The target is a glycosyltransferase from Enterobacteriaceae.

Target sequence: MQQSRLYAEAAKIIKEKYPHVEFSLLGPIITNNPFAIDEREINNWEELGVIEYLGHSDNVAEVLIGYDCVVLPSFYREGVPKSLLEAAASGKIIITTDNIGCRDAVIDGVTGFLCKPKSLESLLEAFYKVLQLDYNSFIKMKVDARKLAQEKFDENIIIEEYLKTASN

Starting minibinder sequence: GEEEMKKMLKKLIDKFDDYLADKIDKGELTEKEQLVARYLDPEIELKVFSKYIEETGSPDASLEEFEEIADEAAEEIEKKLNQ

Modelled complex:
């Protein structure tokens, strides 16, 4: 909803300076909520080349294979979302908000970056930090993200994510 | 069986991540190892790690064996990227 619009605004700005960066949106379209992102907004973002809409997936880890970074700028109080656990287990750099639950999936500056909820400026700052990493730091952050998942979360979650994405 | 394989995979993954982290800190990643660390592709890693465990019966790889594992994983990533 509001986080998707914030993400799309940030993506538009980043693509002006870094046109090679790809932004994708994963999740269902909720049509019975007047504050939800409707299909017309998604279509407009795709027509402008800002975002590729990926739809919904019951196997997030499989979708994430082609991506470096997972962004969840939530402003609601939640436990650690399953999607962030899956991202960490797959060695993705995580950008999320500094709130209870979400912050537990990230060590700021080591495995990803924390941003302020509802702040385009803070989200952009986090994007720039990732984009400005030298290659060794970028790769190290991804490896450290997976190590964090093994240390902090159920040890079986990483293996089960592997089993979900493998067909043999 | 299945629980034992999961335990061995987990141990091998943890040790492999330590191997990569150490080489990153020293600036010693090979080009193939850089590719593996960039993607950390679960499907490819499961395939390669499971093969290693099936062949050796052990999750305990030497540094030389980790280099071979990384080379094999990198080759699979390259095939996938060329599709």
């Amino acid at each position: 909803m509001q986080q998707s619009r914030l993400y799309a605004e940030a993506a538009k700005i980043i693509k002006e300076k870094y046109p090679h960066v790809e932004f994708s949106l994963l999740g269902p379209i909720i049509t019975n909520n007047p504050f939800a992102i409707d299909e017309r907004e998604i279509n407009n973002w795709e027509e402008l080349g800002v975002i590729e809409y990926l739809g919904h997936s019951d196997n997030v880890a499989e979708v994430l294979i082609g991506y470096d970074c997972v962004v969840l700028p939530s402003f609601y109080r939640e436990g650690v979302p399953k999607s962030l656990l899956e991202a960490a287990a797959s060695g993705k750099i995580i950008i999320t908000t500094d709130n209870i639950g979400c912050r537990d999936a990230v060590i700021d500056g080591v495995t990803g970056f924390l941003c302020k909820p509802k702040s385009l400026e803070s989200l952009l700052e986090a994007f720039y930090k990732v984009l400005q990493l030298d290659y060794n730091s970028f790769i190290k952050m991804k490896v450290d993200a997976r190590k964090l998942a093994q240390e902090k979360f159920d040890e079986n979650i990483i293996i089960e994510e592997y089993l979900k994405t493998a067909s043999n | 069986g299945e629980e034992e394989m999961k335990k061995m995979l987990k141990k091998l993954i943890d040790k492999f991540d330590d191997y990569l982290a150490d080489k990153i800190d020293k600036g010693e990643l090979t080009e193939k190892e850089q590719l593996v660390a960039r993607y950390l592709d679960p499907e490819i890693e499961l395939k390669v790690f499971s093969k290693y465990i099936e062949e050796t019966g052990s999750p305990d790889a030497s540094l030389e064996e980790f280099e071979e594992i990384a080379d094999e994983a990198a080759e699979e990533i390259e095939k996938k990227l060329n599709q």

All structures and effects on binding described here are computed estimates, and none has been tested by experiment.

The first design, E45M, is predicted to bind about as tightly as the starting binder. Glu45, in the binder's third helix, forms a salt bridge with the target's Arg146 and a hydrogen bond to its Tyr162. Uncharged methionine loses both and only grazes Arg146, so these bonds appear dispensable here. The starting binder remains the working design.

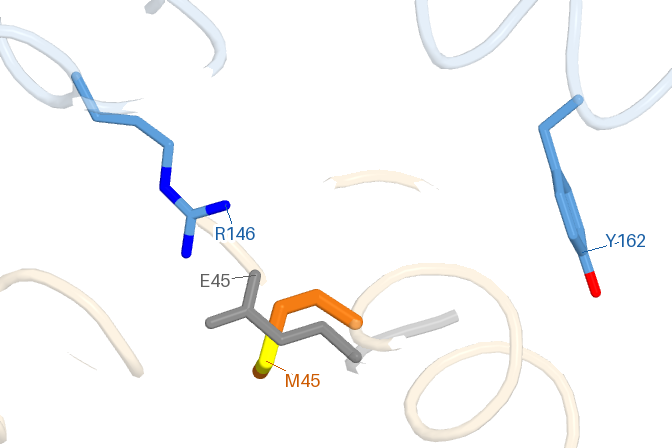
E45M beside the target's Arg146 and Tyr162, with the old side chain in gray, the new one in orange and target residues in blue. Each close-up shows one of several predicted models, with close polar atoms joined by dashes; some don't hold up in repeat predictions, and the text doesn't count them.

K10R also makes no appreciable difference in silico. Lys10, in the binder's first helix, lies against the target's Ile159 and pairs with its Glu155. Arginine keeps the positive charge but only brushes these residues, and the substitution is not kept.

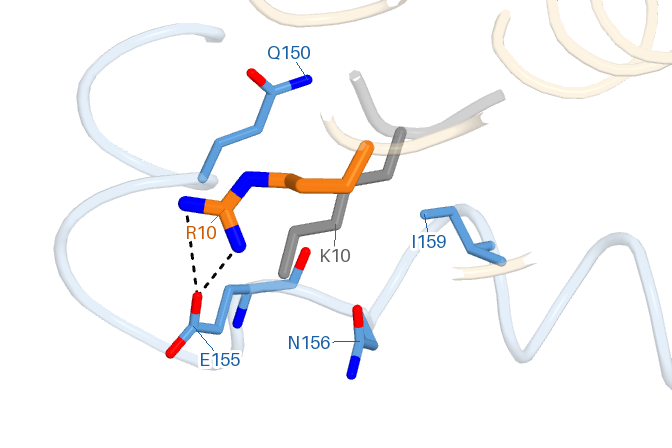
K10R with the target's Gln150, Glu155, Asn156 and Ile159.

With D25K + D41S, the prediction is again level. Reversing the charge at binder position 25 removes a salt bridge to the target's Lys140, while the small serine at loop position 41 settles against the target's Ile65. The effects may offset each other, or both may be minor. Neither substitution is retained.

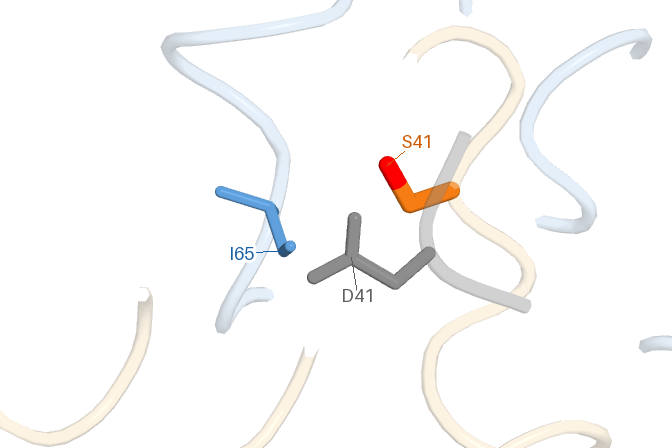
D41S next to the target's Ile65.

A37D is predicted to bind far more weakly. Ala37, in the binder's second helix, sits at the edge of contact with the target's Ile139, Lys142 and Val143. With aspartate, the binder cannot be placed reliably, so there are no new contacts to interpret. A larger, charged group probably fits poorly beside this mostly nonpolar surface. Alanine stays.

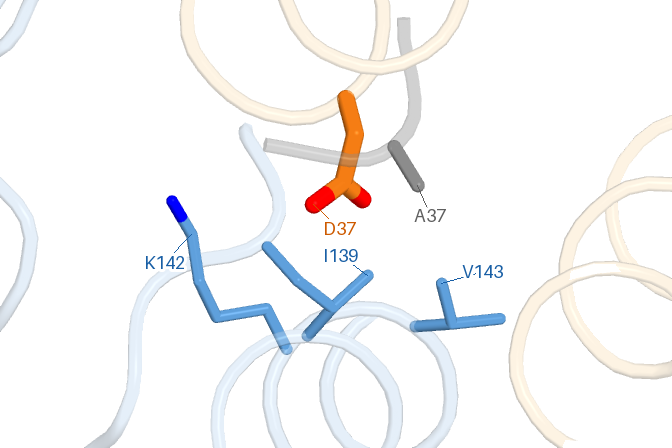
A37D with the target's Ile139, Lys142 and Val143.

L20V comes out even with the working design. Leu20, in the binder's first helix, rests on the target's Val143, which the shorter valine scarcely reaches. The binder's Asp17 now contacts Val143 and may compensate. Leucine is retained.

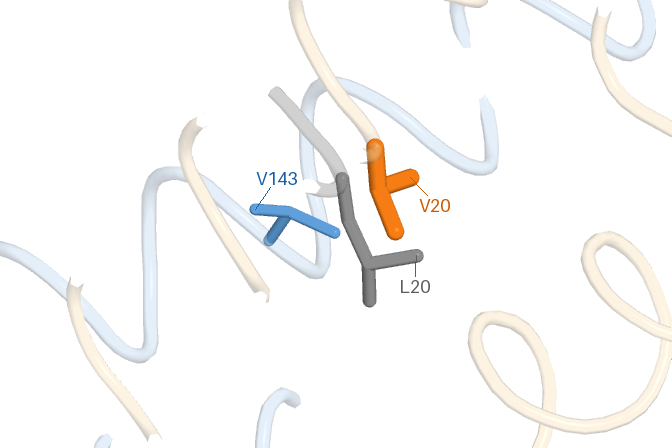
L20V facing the target's Val143.

Predicted binding is essentially unchanged by E45F. The binder's new aromatic ring lies against the target's Arg146, replacing the salt bridge, and the hydrogen bond to Tyr162 disappears. Rings can associate favorably with arginine, but this exchange brings no net gain and is not adopted.

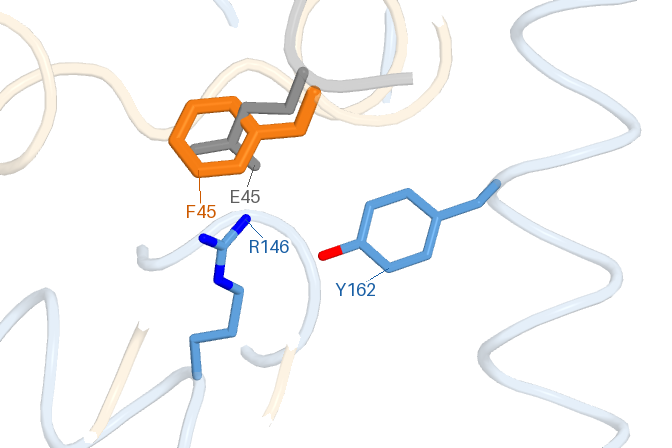
E45F with the target's Arg146 and Tyr162.

A21Q + Y39H outperforms the working design in silico. In the binder's first helix, Ala21 makes only glancing contact, whereas the longer glutamine reaches the target's Val143 and Lys147 and hydrogen-bonds to Asp144. In the loop after the binder's second helix, histidine replaces a loosely engaged tyrosine and hydrogen-bonds to the backbone of the target's Ile65. Either substitution could account for the gain, and both enter the working design.

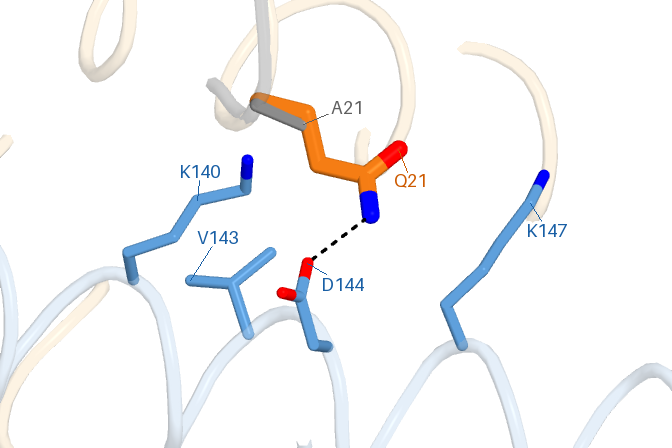
A21Q among the target's Lys140, Val143, Asp144 and Lys147.

E45M + N82K comes out behind in the prediction. Methionine again gives up the salt bridge to the target's Arg146, and the binder's Arg38 loses contact with the target's Phe138. Position 82, in the binder's fourth helix, makes no lasting target contact as either residue. Since E45M alone was neutral in the starting binder, the cause could be N82K, the combination or the changed background. Both are dropped.

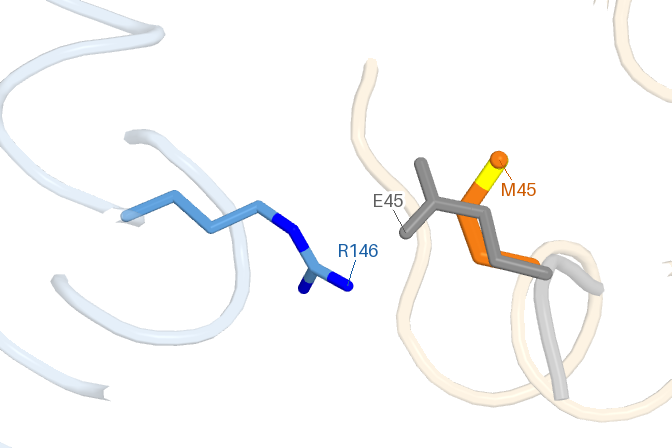
E45M near the target's Arg146.

D17L + Q21L is predicted to bind much more tightly. In the binder's first helix, Asp17 has a salt bridge to the target's Arg146 and a hydrogen bond to Gln150. Leucine gives these up and lies along Arg146 and Lys147. One turn away, Leu21 keeps contact with the target's Val143 but loses the hydrogen bond to Asp144.

Arginine and lysine have long hydrocarbon stems beneath their charged tips. Together with Val143, these plausibly form a nonpolar patch that leucines can cover without the cost of stripping water from polar groups. The pair is carried into the working design.

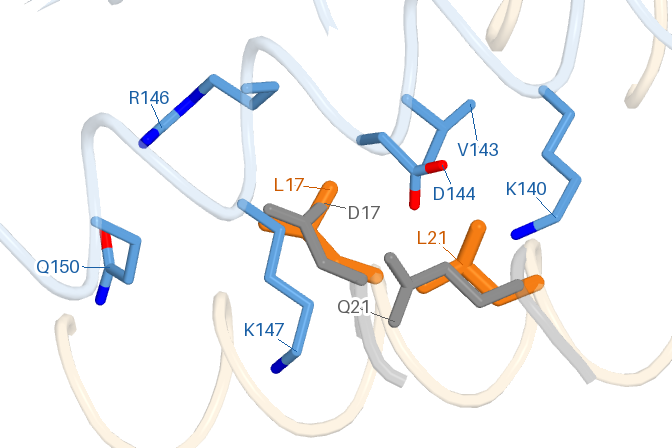
D17L + Q21L with the target's Lys140, Val143, Asp144, Arg146, Lys147 and Gln150.

For K10L, the prediction shows no real change. Binder position 10 now makes a backbone hydrogen bond to the target's Gln150, which survives the substitution. Leucine adds contact with the target's Glu155 and Ile159, a reminder that extra contact need not improve a design. Lysine stays.

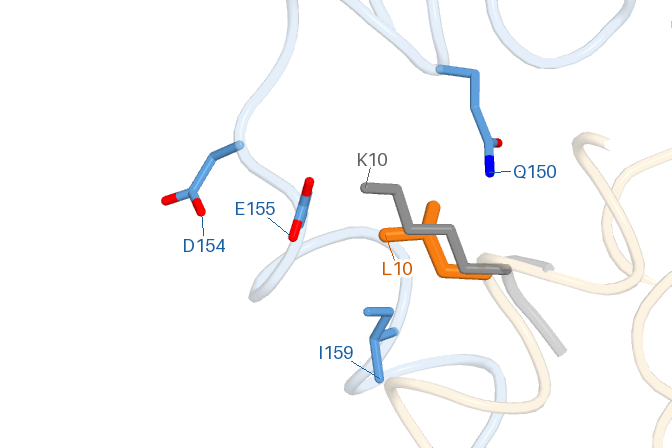
K10L with the target's Gln150, Asp154, Glu155 and Ile159.

L21Q + E67K performs on a par with the working design in silico. Gln21 trades contact with the target's Val143 for the hydrogen bond to Asp144, while position 67, in the binder's fourth helix, remains away from the target. This suggests that Leu17 supplies much of the earlier gain, although the accompanying E67K leaves that uncertain. Neither substitution is kept.

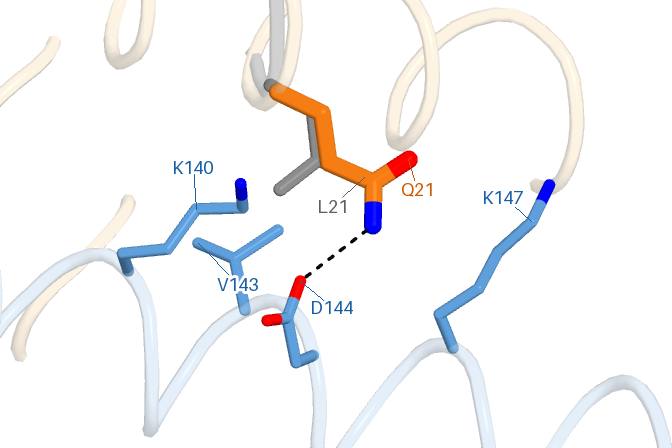
L21Q with the target's Lys140, Val143, Asp144 and Lys147.

L17I leaves predicted binding about where it was. Isoleucine covers the target's Arg146 and Lys147 as leucine does, so nonpolar bulk seems to matter more at this binder position than the exact branching. The working design keeps Leu17.

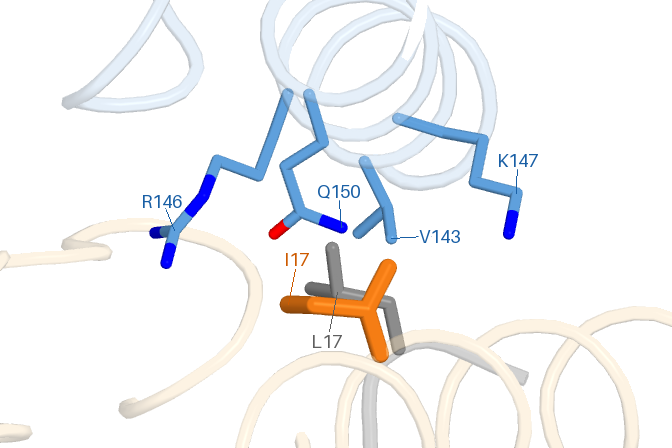
L17I with the target's Val143, Arg146, Lys147 and Gln150.

K10Q comes out neither ahead nor behind in the prediction. Glutamine preserves the backbone hydrogen bond to the target's Gln150 and adds contact with Glu155. With arginine, leucine and glutamine all tolerated, binder position 10 appears not to need a charge. Lys10 remains.

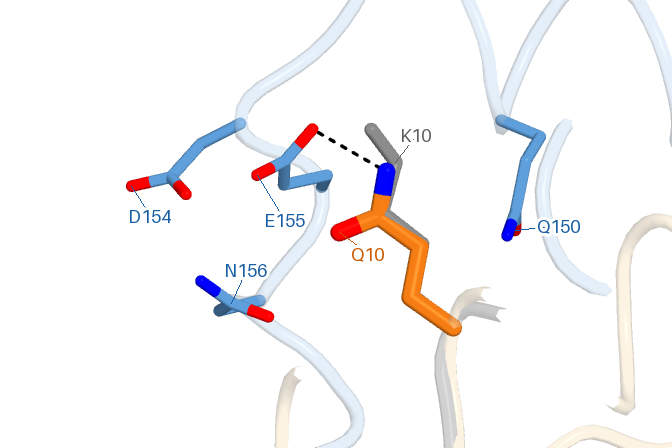
K10Q with the target's Gln150, Asp154, Glu155 and Asn156.

F66L is likewise neutral in silico. Neither side chain at this site in the binder's fourth helix holds a contact with the target. The binder's Arg38 slips off the target's Phe138 without evident cost, and the substitution is not adopted.

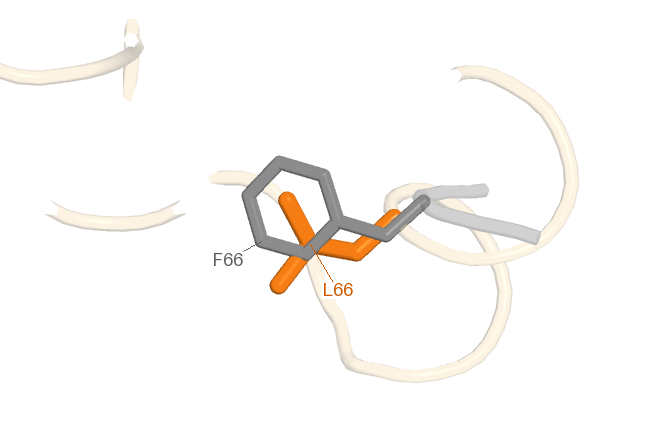
F66L, with no target residue close enough to be drawn.

L46D comes out ahead in the prediction. Leu46, in the binder's third helix, lies against the target's Tyr162, Leu163 and Ala166, whereas aspartate makes no lasting target contact. The binder's Lys6 and Pro42 also let go of that region. The lost contacts do not explain the gain, though they suggest that this patch is unnecessary. Asp46 joins the working design.

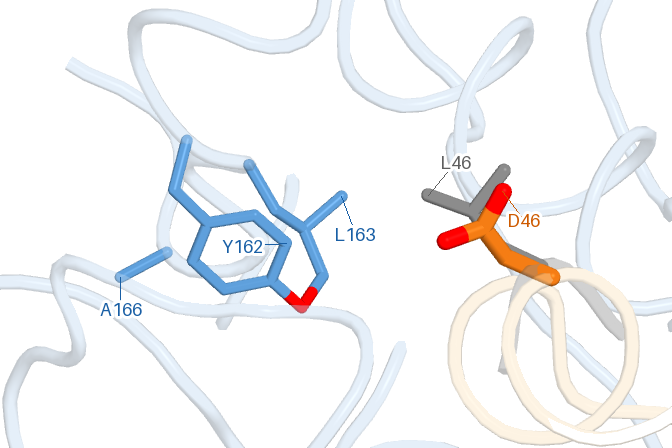
L46D with the target's Tyr162, Leu163 and Ala166.

L29T + I77F underperforms by a wide margin in silico. Leu29, in a binder loop, skims the target's Ile139, and threonine loses that contact. Position 77, in the binder's fourth helix, has no stable target contact before or after. The binder shifts on the target, its Lys10 and Ile13 leaving Gln150 and its Ile24 leaving Val143. Either substitution might disturb the binder's own packing, but their effects cannot be separated, and both are discarded.

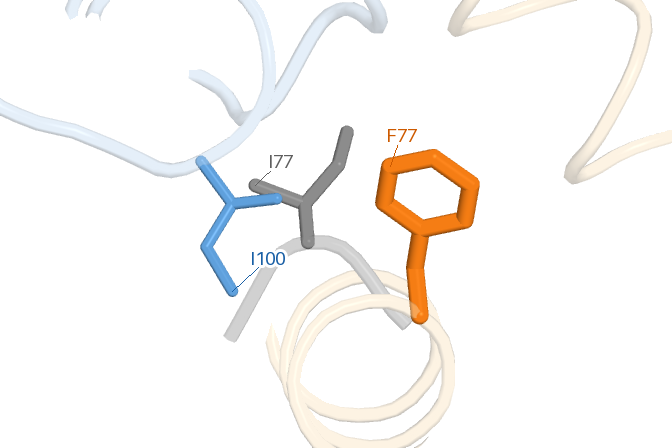
I77F and the target's Ile100, with the old binder laid onto the new pose.

The best design overall is the one obtained with L46D, which carries D17L + A21L + Y39H + L46D relative to the start. It is predicted to bind much more tightly than the starting binder, with a confidently modeled interface.

Final sequence: GEEEMKKMLKKLIDKFLDYLLDKIDKGELTEKEQLVARHLDPEIEDKVFSKYIEETGSPDASLEEFEEIADEAAEEIEKKLNQ

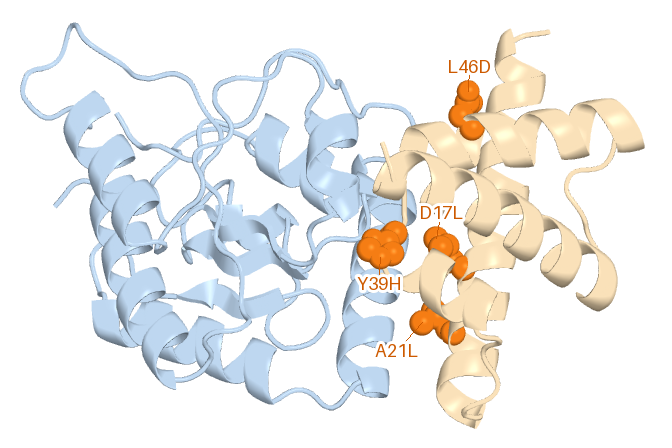
The final complex, with the target in pale blue, the binder in pale orange and side chains that differ from the start as orange spheres.

The predictions favor a binder that covers the target's helix from Ile139 to Gln150 with nonpolar side chains. Leucine or isoleucine suits binder position 17, over Arg146 and Lys147, while Leu21, Ile24 and Leu40 gather around Val143. Glutamine also appears acceptable at position 21.

Polar contacts border this patch in the final model. The binder's Asp14 and Asp18 pair with the target's Lys147, Arg38 pairs with Asp68, and His39 hydrogen-bonds to the backbone of Ile65, although their individual contributions are untested. Binder positions 10 and 45 each tolerate varied side chains when changed alone, and aspartate is favored over leucine at 46 despite the lost contact.

The predictions argue against aspartate in place of the binder's small Ala37 and against the combinations L29T + I77F and E45M + N82K. They favor concentrating nonpolar contact around the target's Val143, Arg146 and Lys147 over simply adding contacts wherever they fit.